# A nanobody against a Roadblock/LAMTOR2 domain

An exposed cysteine sat at the centre of the site studied here, on a helix of a Roadblock/LAMTOR2 domain-containing protein from Lymnaeoidea. The binder was a nanobody (VHH). Every structure and every judgement of binding below was computed, and none was checked by experiment.

Target sequence: MADDMLRSSLECLLEMLLQRGKVSQAFVATVQGEILAKTSGLHVKEQDVMTIVCCLTSSYQGVTRITLFTIAYQCFKLVQSSTLVGRADNSIFVALQGKQTIIVGFAHPSFPGSCIREIQELSQALSQRGL

Starting nanobody: QVQLVESGGGLVQAGGSLRLSCAASGSISSFFRMGWYRQAPGKERELVAAIIGGTTTYYADSVKGRFTISRDNAKNTVYLQMNSLKPEDTAVYYCNFFAVLEGPNDIQAYPYWGKGTPVTVSS

The predicted pose of the binder on its target:
């Protein structure tokens, strides 16, 4: 099916992303909340996606707290980009909104810059496919 | 709290039309996403149509050109106009709204669901 081929393609891209060693878990979703692909063992729900979308599209530019998987993240938006960074004691996430998708990656707090760069590169690849 | 009430379902012949409505009651006045899911017997629930952020509409490929989602800005009410209905559209249709819940410097999207309204399209 066409949806199965897209999911398989995205899962392959996520596997390649994890093998680079800067991102430990990731998912791709639509802006309406549908999870298109995720790494094995990640328990992301539609509500989590919609919370991230809500935060990304808000006009508020200060520090905001969101909770994912029972972990509270202190979050801020990168200036002049559609990027949200969340920090907690043992985890960071980077969420980047494209035209049709949201890409979210998780990493250890020791690698925030590398995580951001990896997610930005994946977003560019998806954008070239119209995502 | 929020309660969602669907109406407008029923039995219709193929090629016919139905208009579903969903009204939200309660103290919450801000919904980030308002939309409709459906679930046919033996199948997984699927998102049919949604309005996101007040301006962006989404439609599943199977309903594009036949279904139209709209809202009443003066009320927390959403409509699904379903035209050119096919037997494959037979399902229970569920209203689903995501509210924006805010605390001090917190943000969360929270889903509310209706109980569902059955739609049967006969051939």
């Amino acid at each position: 099916m066409a949806d199965d081929m897209l999911r398989s393609s995205l899962e392959c891209l996520l596997e390649m992303l994890l093998q680079r060693g800067k991102v430990s878990q990731a998912f791709v979703a639509t802006v309406q909340g549908e999870i298109l692909a995720k790494t094995s063992g990640l328990h992301v729900k539609e509500q989590d996606v919609m919370t991230i979308v809500c935060c990304l599209t808000s006009s508020y530019q200060g520090v905001t707290r969101i909770t994912l998987f029972t972990i509270a993240y202190q979050c801020f938006k990168l200036v002049q980009s559609s990027t949200l960074v969340g920090r907690a004691d043992n985890s960071i996430f980077v969420a980047l909104q494209g035209k049709q998708t949201i890409i979210v990656g998780f990493a250890h707090p020791s690698f925030p810059g590398s995580c951001i760069r990896e997610i930005q590169e994946l977003s560019q690849a998806l954008s070239q496919r119209g995502l | 709290q929020v309660q969602l009430v669907e109406s407008g379902g029923g039995l219709v012949q193929a090629g016919g039309s139905l208009r579903l409505s969903c009204a939200a009651s309660g103290s919450i006045s801000s919904f980030f996403r308002m939309g409709w899911y459906r679930q046919a017997p033996g199948k997984e629930r699927e998102l049919v149509a949604a309005i996101i952020g007040g301006t962006t509409t989404y439609y599943a490929d199977s309903v594009k050109g036949r279904f139209t989602i709209s809202r009443d800005n003066a009320k927390n009410t959403v409509y699904l106009q379903m035209n050119s209905l096919k037997p494959e559209d037979t399902a229970v249709y569920y209203c689903n709204f995501f509210a924006v819940l805010e605390g001090p410097n917190d943000i969360q999207a929270y889903p509310y669901w209706g109980k569902g309204t059955p739609v049967t399209v006969s051939s």

Numbering is sequential along each chain, not by an antibody scheme. The cysteine, target C54, formed a largely nonpolar patch with M50 and V53, covered by binder F32 and bordered by F98, V100, I107 and A109. At one edge, binder R33 and Y37 engaged target E46, while L47, I52 and Y58 surrounded target Q32. At the other, CDR3 paired with the strand carrying target R65. Each mutant was compared with the baseline, the best design up to that point.

## The helix face and its polar edges

V100P against the baseline gave a predicted advantage to the baseline. The CDR3 proline still touched target C54, as valine had, and binder R33 gained contact with target Q32, but binder F32 slipped off target V53. Proline restricts the backbone and may have disturbed the neighbouring packing.

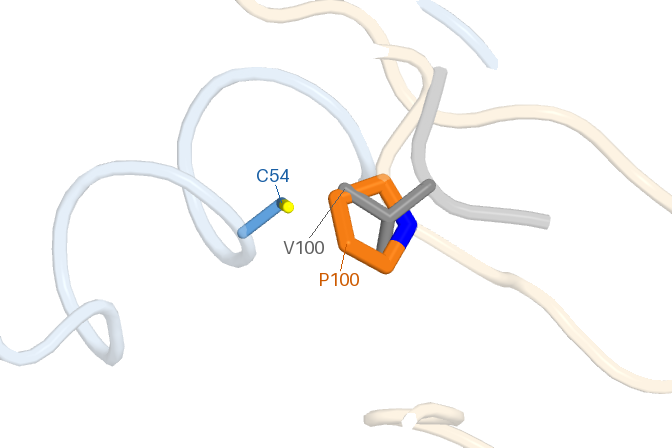
V100P beside target C54, with the old side chain gray, the new one orange and target residues blue, as in all the close-ups. Here and below, any dashes link polar atoms that lie close in one sampled model; some don't hold up in repeat predictions, and the text doesn't count them.

Y58E+P111N registered as a regression in predicted binding. In CDR2, glutamate gave up the tyrosine's contact with target Q32. In CDR3, asparagine exchanged the proline's packing against target Q47 for a backbone hydrogen bond. Binder Q108 gained a bond to the backbone of target T67, but binder R33 lost its hold on target Q32 and M50, and binder Y37 its bond to target E46. The weakening of this edge probably outweighed the gains.

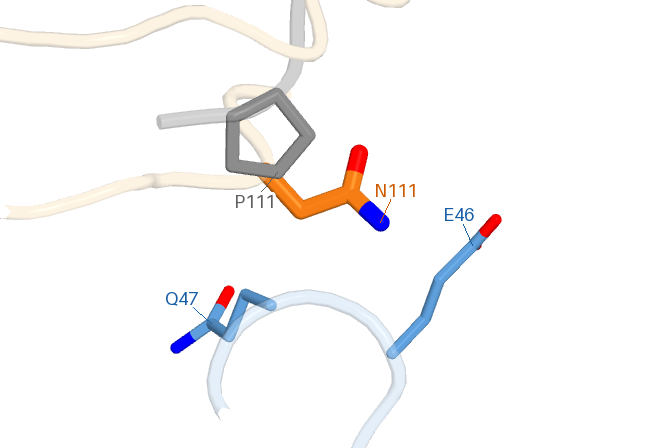
P111N with target E46 and Q47.

When the binder took on F32W+F98L, the result was a large predicted loss of binding. No reliable complex emerged. The CDR1 phenylalanine had covered target M50, V53 and C54, and its CDR3 counterpart had lain across E46, Q47 and M50. Enlarging one while shrinking the other plausibly spoiled the fit to the helix.

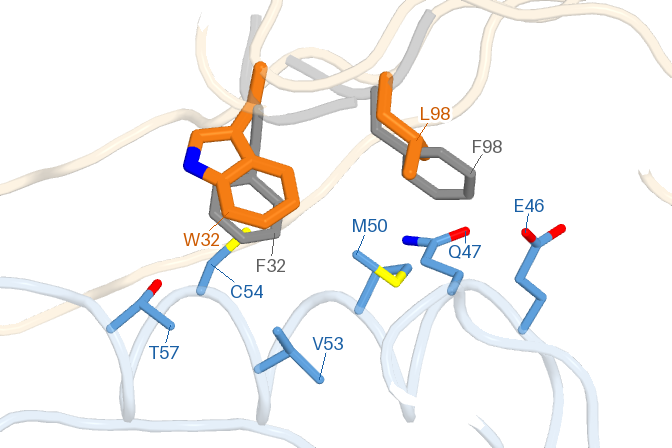
F32W+F98L with target E46, Q47, M50, V53, C54 and T57.

With F32L+Y110F, the complex was expected to form less readily. Of the target's nonpolar patch, leucine reached only C54, which binder V100 no longer touched. CDR3 position 110 had merely grazed target Q47 and now had no stable partner. Binder Q108 picked up target T67, but thinner coverage of the helix seemed the likelier influence.

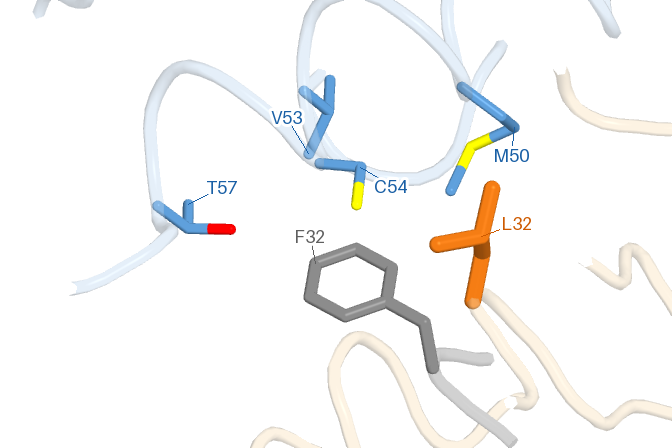
F32L with target M50, V53, C54 and T57.

R33K+N105Q, set against the baseline, held the predicted advantage. In CDR1, lysine preserved the arginine's salt bridge to target E46, its hydrogen bond to the Q32 backbone and its contact with M50. In CDR3, glutamine kept the backbone pairing with target R65 and also leaned on Y60. Its extra reach offered a plausible explanation, although neither edit was tested alone. Both were carried into the new baseline.

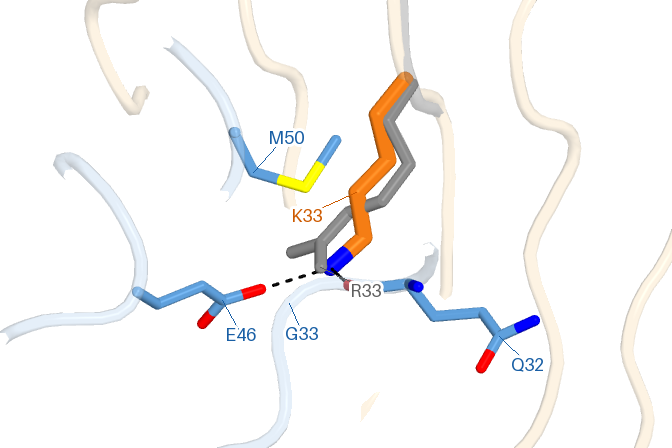
R33K with target Q32, G33, E46 and M50.

## The nonpolar patch and the loops around it

F32W+Y58H came in as a steep regression in predicted binding. Histidine maintained the contact with target Q32, but tryptophan left target M50 and V53 and lay against C54 and T57. The larger ring apparently could not settle where phenylalanine had, though the histidine may have shared in the cost.

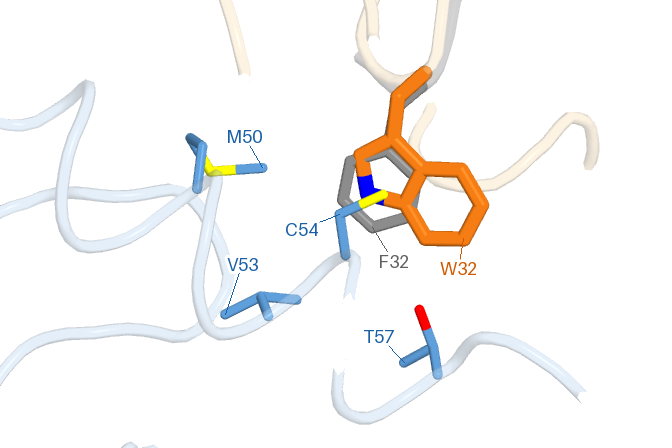
F32W with target M50, V53, C54 and T57.

Giving the binder N96D+I107S brought a severe predicted loss of binding, and the model could not place it with confidence. At the base of CDR3, N96 had lain just within reach of target E46, so aspartate risked charge repulsion. I107 had rested on target C54, C55 and T64 while pairing with the R65 backbone, and a small polar serine would fill that space poorly. Either edit could have been responsible.

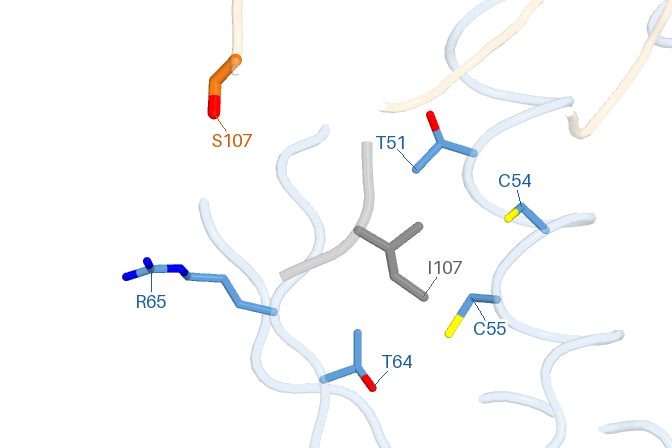
I107S, with the mutant superimposed on the baseline's model, beside target T51, C54, C55, T64 and R65.

After F32L alone, the complex was predicted to form less readily. Leucine held target M50 and C54 but missed V53. This isolated an edit previously seen in a pair, and suggested that nonpolar character was insufficient without a shape that spanned the patch.

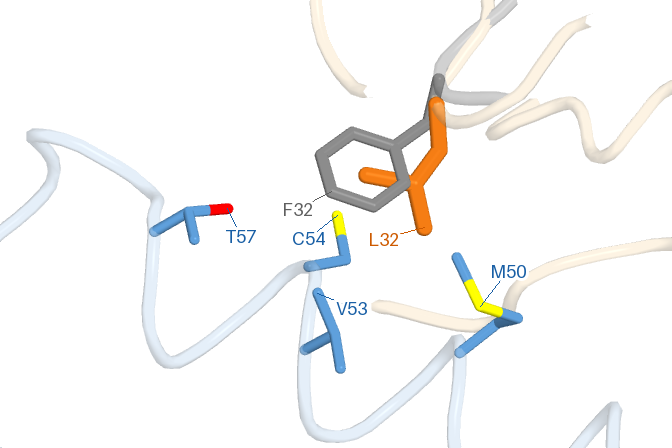
F32L with target M50, V53, C54 and T57.

F32Y versus the baseline left the computed advantage with the baseline. Tyrosine retained target M50, V53 and C54 and added a hydrogen bond to T57, while binder Q105 gained one to target Y60. However, binder I107 came away from target C54. Accommodating the hydroxyl may have cost more in central packing than the new bonds returned.

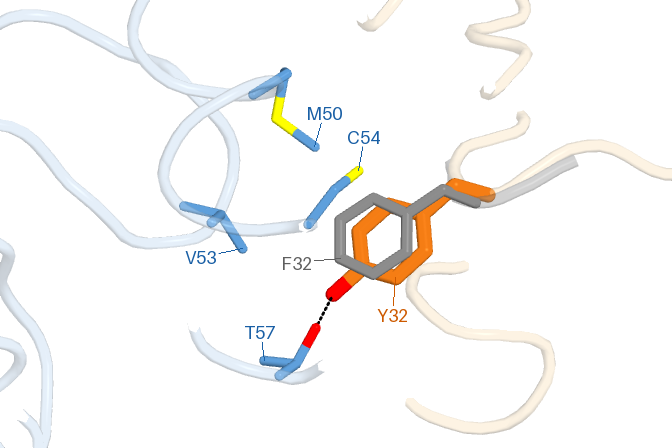
F32Y with target M50, V53, C54 and T57.

I52K+F98P marked a large regression in predicted binding, with no dependable arrangement of the two chains. Lysine put a charge where CDR2's isoleucine had rested on target Q32. Proline removed the ring lying over target E46, Q47 and M50 and may also have distorted the base of CDR3. Their effects could not be separated.

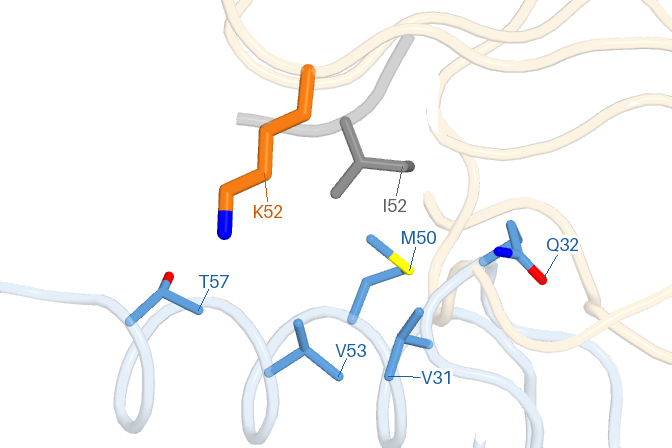
I52K, with the mutant overlaid on the baseline's model, beside target V31, Q32, M50, V53 and T57.

## CDR3 between the helix and the strand

When the binder took on A109Y, predicted binding fell sharply. Alanine had sat against target M50 and T51, its backbone hydrogen-bonded to Q47 and T51. The mutant yielded no credible complex, probably because a tyrosine ring could not fit where the loop ran so close to the helix.

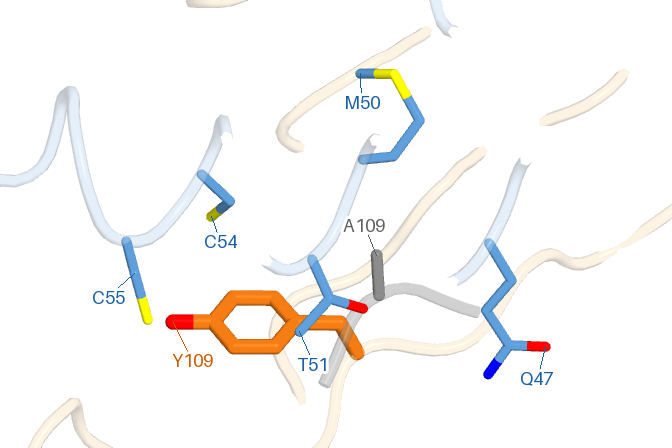
A109Y with target Q47, M50, T51, C54 and C55.

With D106W+I107P, the complex was expected to form about as readily as before. Tryptophan lay against target R65 but surrendered the aspartate's salt bridge. Proline, lacking an amide hydrogen, lost the backbone bond to R65, and it traded target C54 for I66 while keeping C55 and T64. New packing may have offset the missing polar interactions. The baseline was retained.

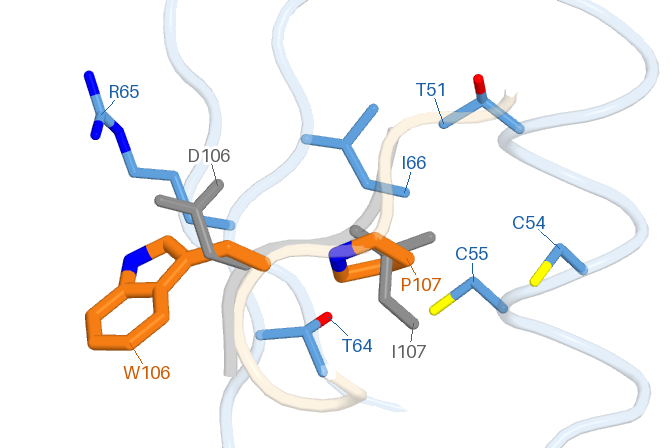
D106W+I107P with target T51, C54, C55, T64, R65 and I66.

A109V against the baseline gave the predicted advantage to the mutant. Valine kept the backbone bond to target Q47 and the packing on T51, and reached C54, while giving up M50 and the bond to T51. Binder F32 gained target T57, and binder V100 left target C54. Taken with the tyrosine result, this suggested room for a small branched side chain but not a large ring. The edit joined the baseline.

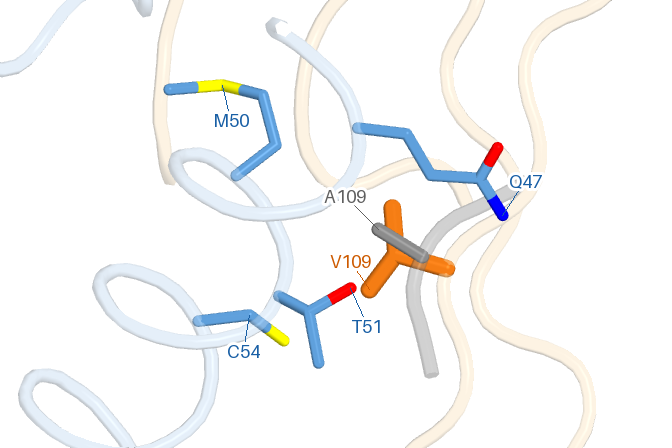
A109V with target Q47, M50, T51 and C54.

## CDR1, CDR2 and the flanks of the site

F32G+Y58R registered as a major regression in predicted binding, and no trustworthy complex was obtained. Glycine removed the side chain covering target M50, V53, C54 and T57, while arginine replaced the ring beside target Q32. Uncovering the patch was a likely cause, though both supports changed at once.

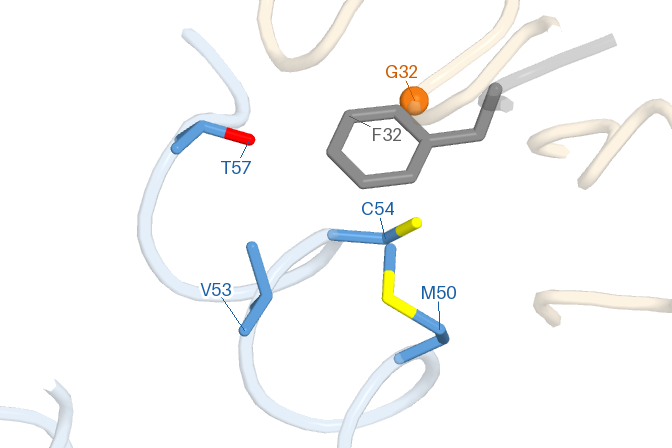
F32G with target M50, V53, C54 and T57.

Giving the binder Y58N+I107F produced a heavy predicted loss of binding. Asparagine still touched target Q32. Phenylalanine kept target C54, C55 and T64 and extended to S58 and Y60, but the backbone pairing with R65 disappeared. Binder V109 regained target M50 and the bond to T51, whereas binder F32 lost target T57. The ring may have pushed the loop off the strand, but the proline mutant had lost the same bond without penalty, so the contacts did not fully explain the drop.

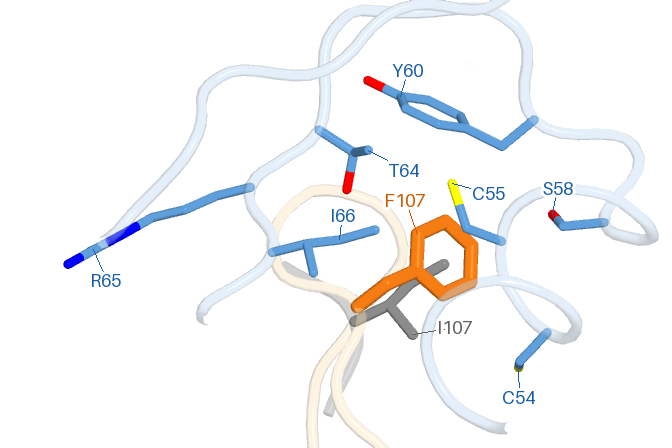
I107F with target C54, C55, S58, Y60, T64, R65 and I66.

After F32I+G53R, the complex was predicted to form more readily. Isoleucine spanned target M50, V53 and C54, as leucine had not, but relinquished T57. In CDR2, where glycine had made no lasting contact, arginine lay against target T57 and hydrogen-bonded to it and to the C54 backbone. Binder V100 recovered target C54, V109 recovered M50 and Q105 bonded to Y60, while binder D106 kept only its salt bridge to target R65. The edits may have been complementary, a smaller side chain leaving room for arginine, and both entered the baseline.

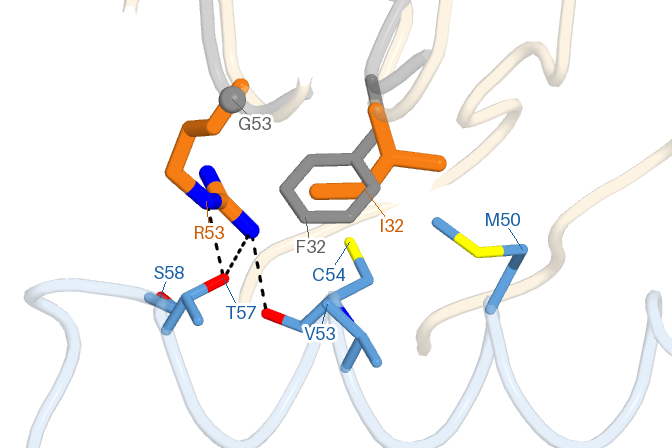
F32I+G53R with target M50, V53, C54, T57 and S58.

N96Y+P104V, compared with the baseline, gave the baseline a large predicted advantage. Tyrosine pressed on target E46, which asparagine had only brushed. At CDR3 position 104, valine kept the proline's contact with target Y60 but lost its backbone bond to T64. Crowding near E46 or a less rigid loop could each have contributed.

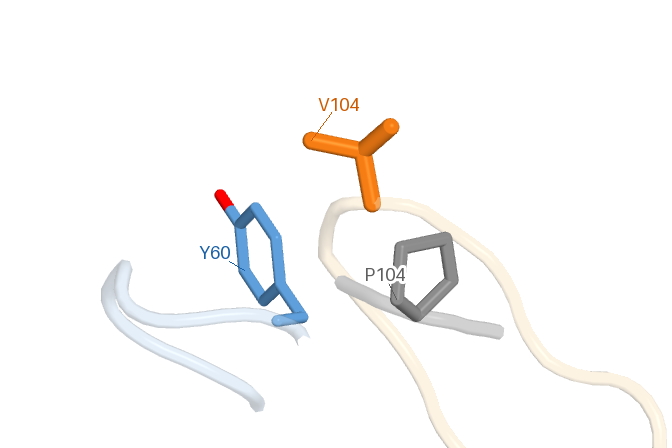
P104V beside target Y60.

## The assembled interface

The best design combined F32I+R33K+G53R+N105Q+A109V. Its predicted binding was far better than that of the starting nanobody, and its interface was modelled with confidence.

Final nanobody: QVQLVESGGGLVQAGGSLRLSCAASGSISSFIKMGWYRQAPGKERELVAAIIRGTTTYYADSVKGRFTISRDNAKNTVYLQMNSLKPEDTAVYYCNFFAVLEGPQDIQVYPYWGKGTPVTVSS

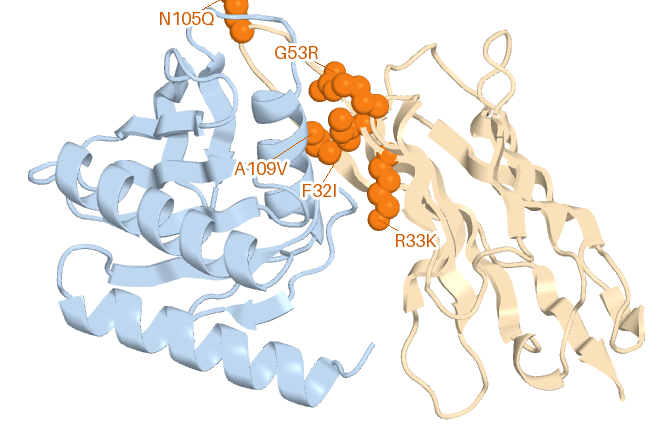
The whole final complex, with the target pale blue, the binder pale orange and side chains that differ from the start as orange spheres.

The predictions favored close nonpolar coverage of the helix around target C54. Binder position 32 was best served by a side chain spanning target M50, V53 and C54, either phenylalanine or, alongside R53, isoleucine. The binder's aromatic F98, small branched V100 and V109, and aliphatic I107 completed this core.

Around it, the favored design placed a positive charge at binder position 33 and a hydroxyl at 37 against target E46, with binder L47, I52 and Y58 around target Q32. A long hydrogen-bond donor at binder position 53 reached target T57. Binder P104 and Q105 lay against target Y60 and bonded to the adjoining strand, while the salt bridge from binder D106 appeared replaceable, at least together with I107P.

Single edits argued against leucine or tyrosine at binder position 32, proline at 100 and a large ring at 109. Paired edits, less conclusively, disfavored tryptophan or glycine at 32, serine or phenylalanine at 107, lysine at 52, and replacing Y58, N96, F98, P104 or P111. Added contacts were not enough in themselves: predicted gains came when the helix stayed covered and the polar anchors at its edges held.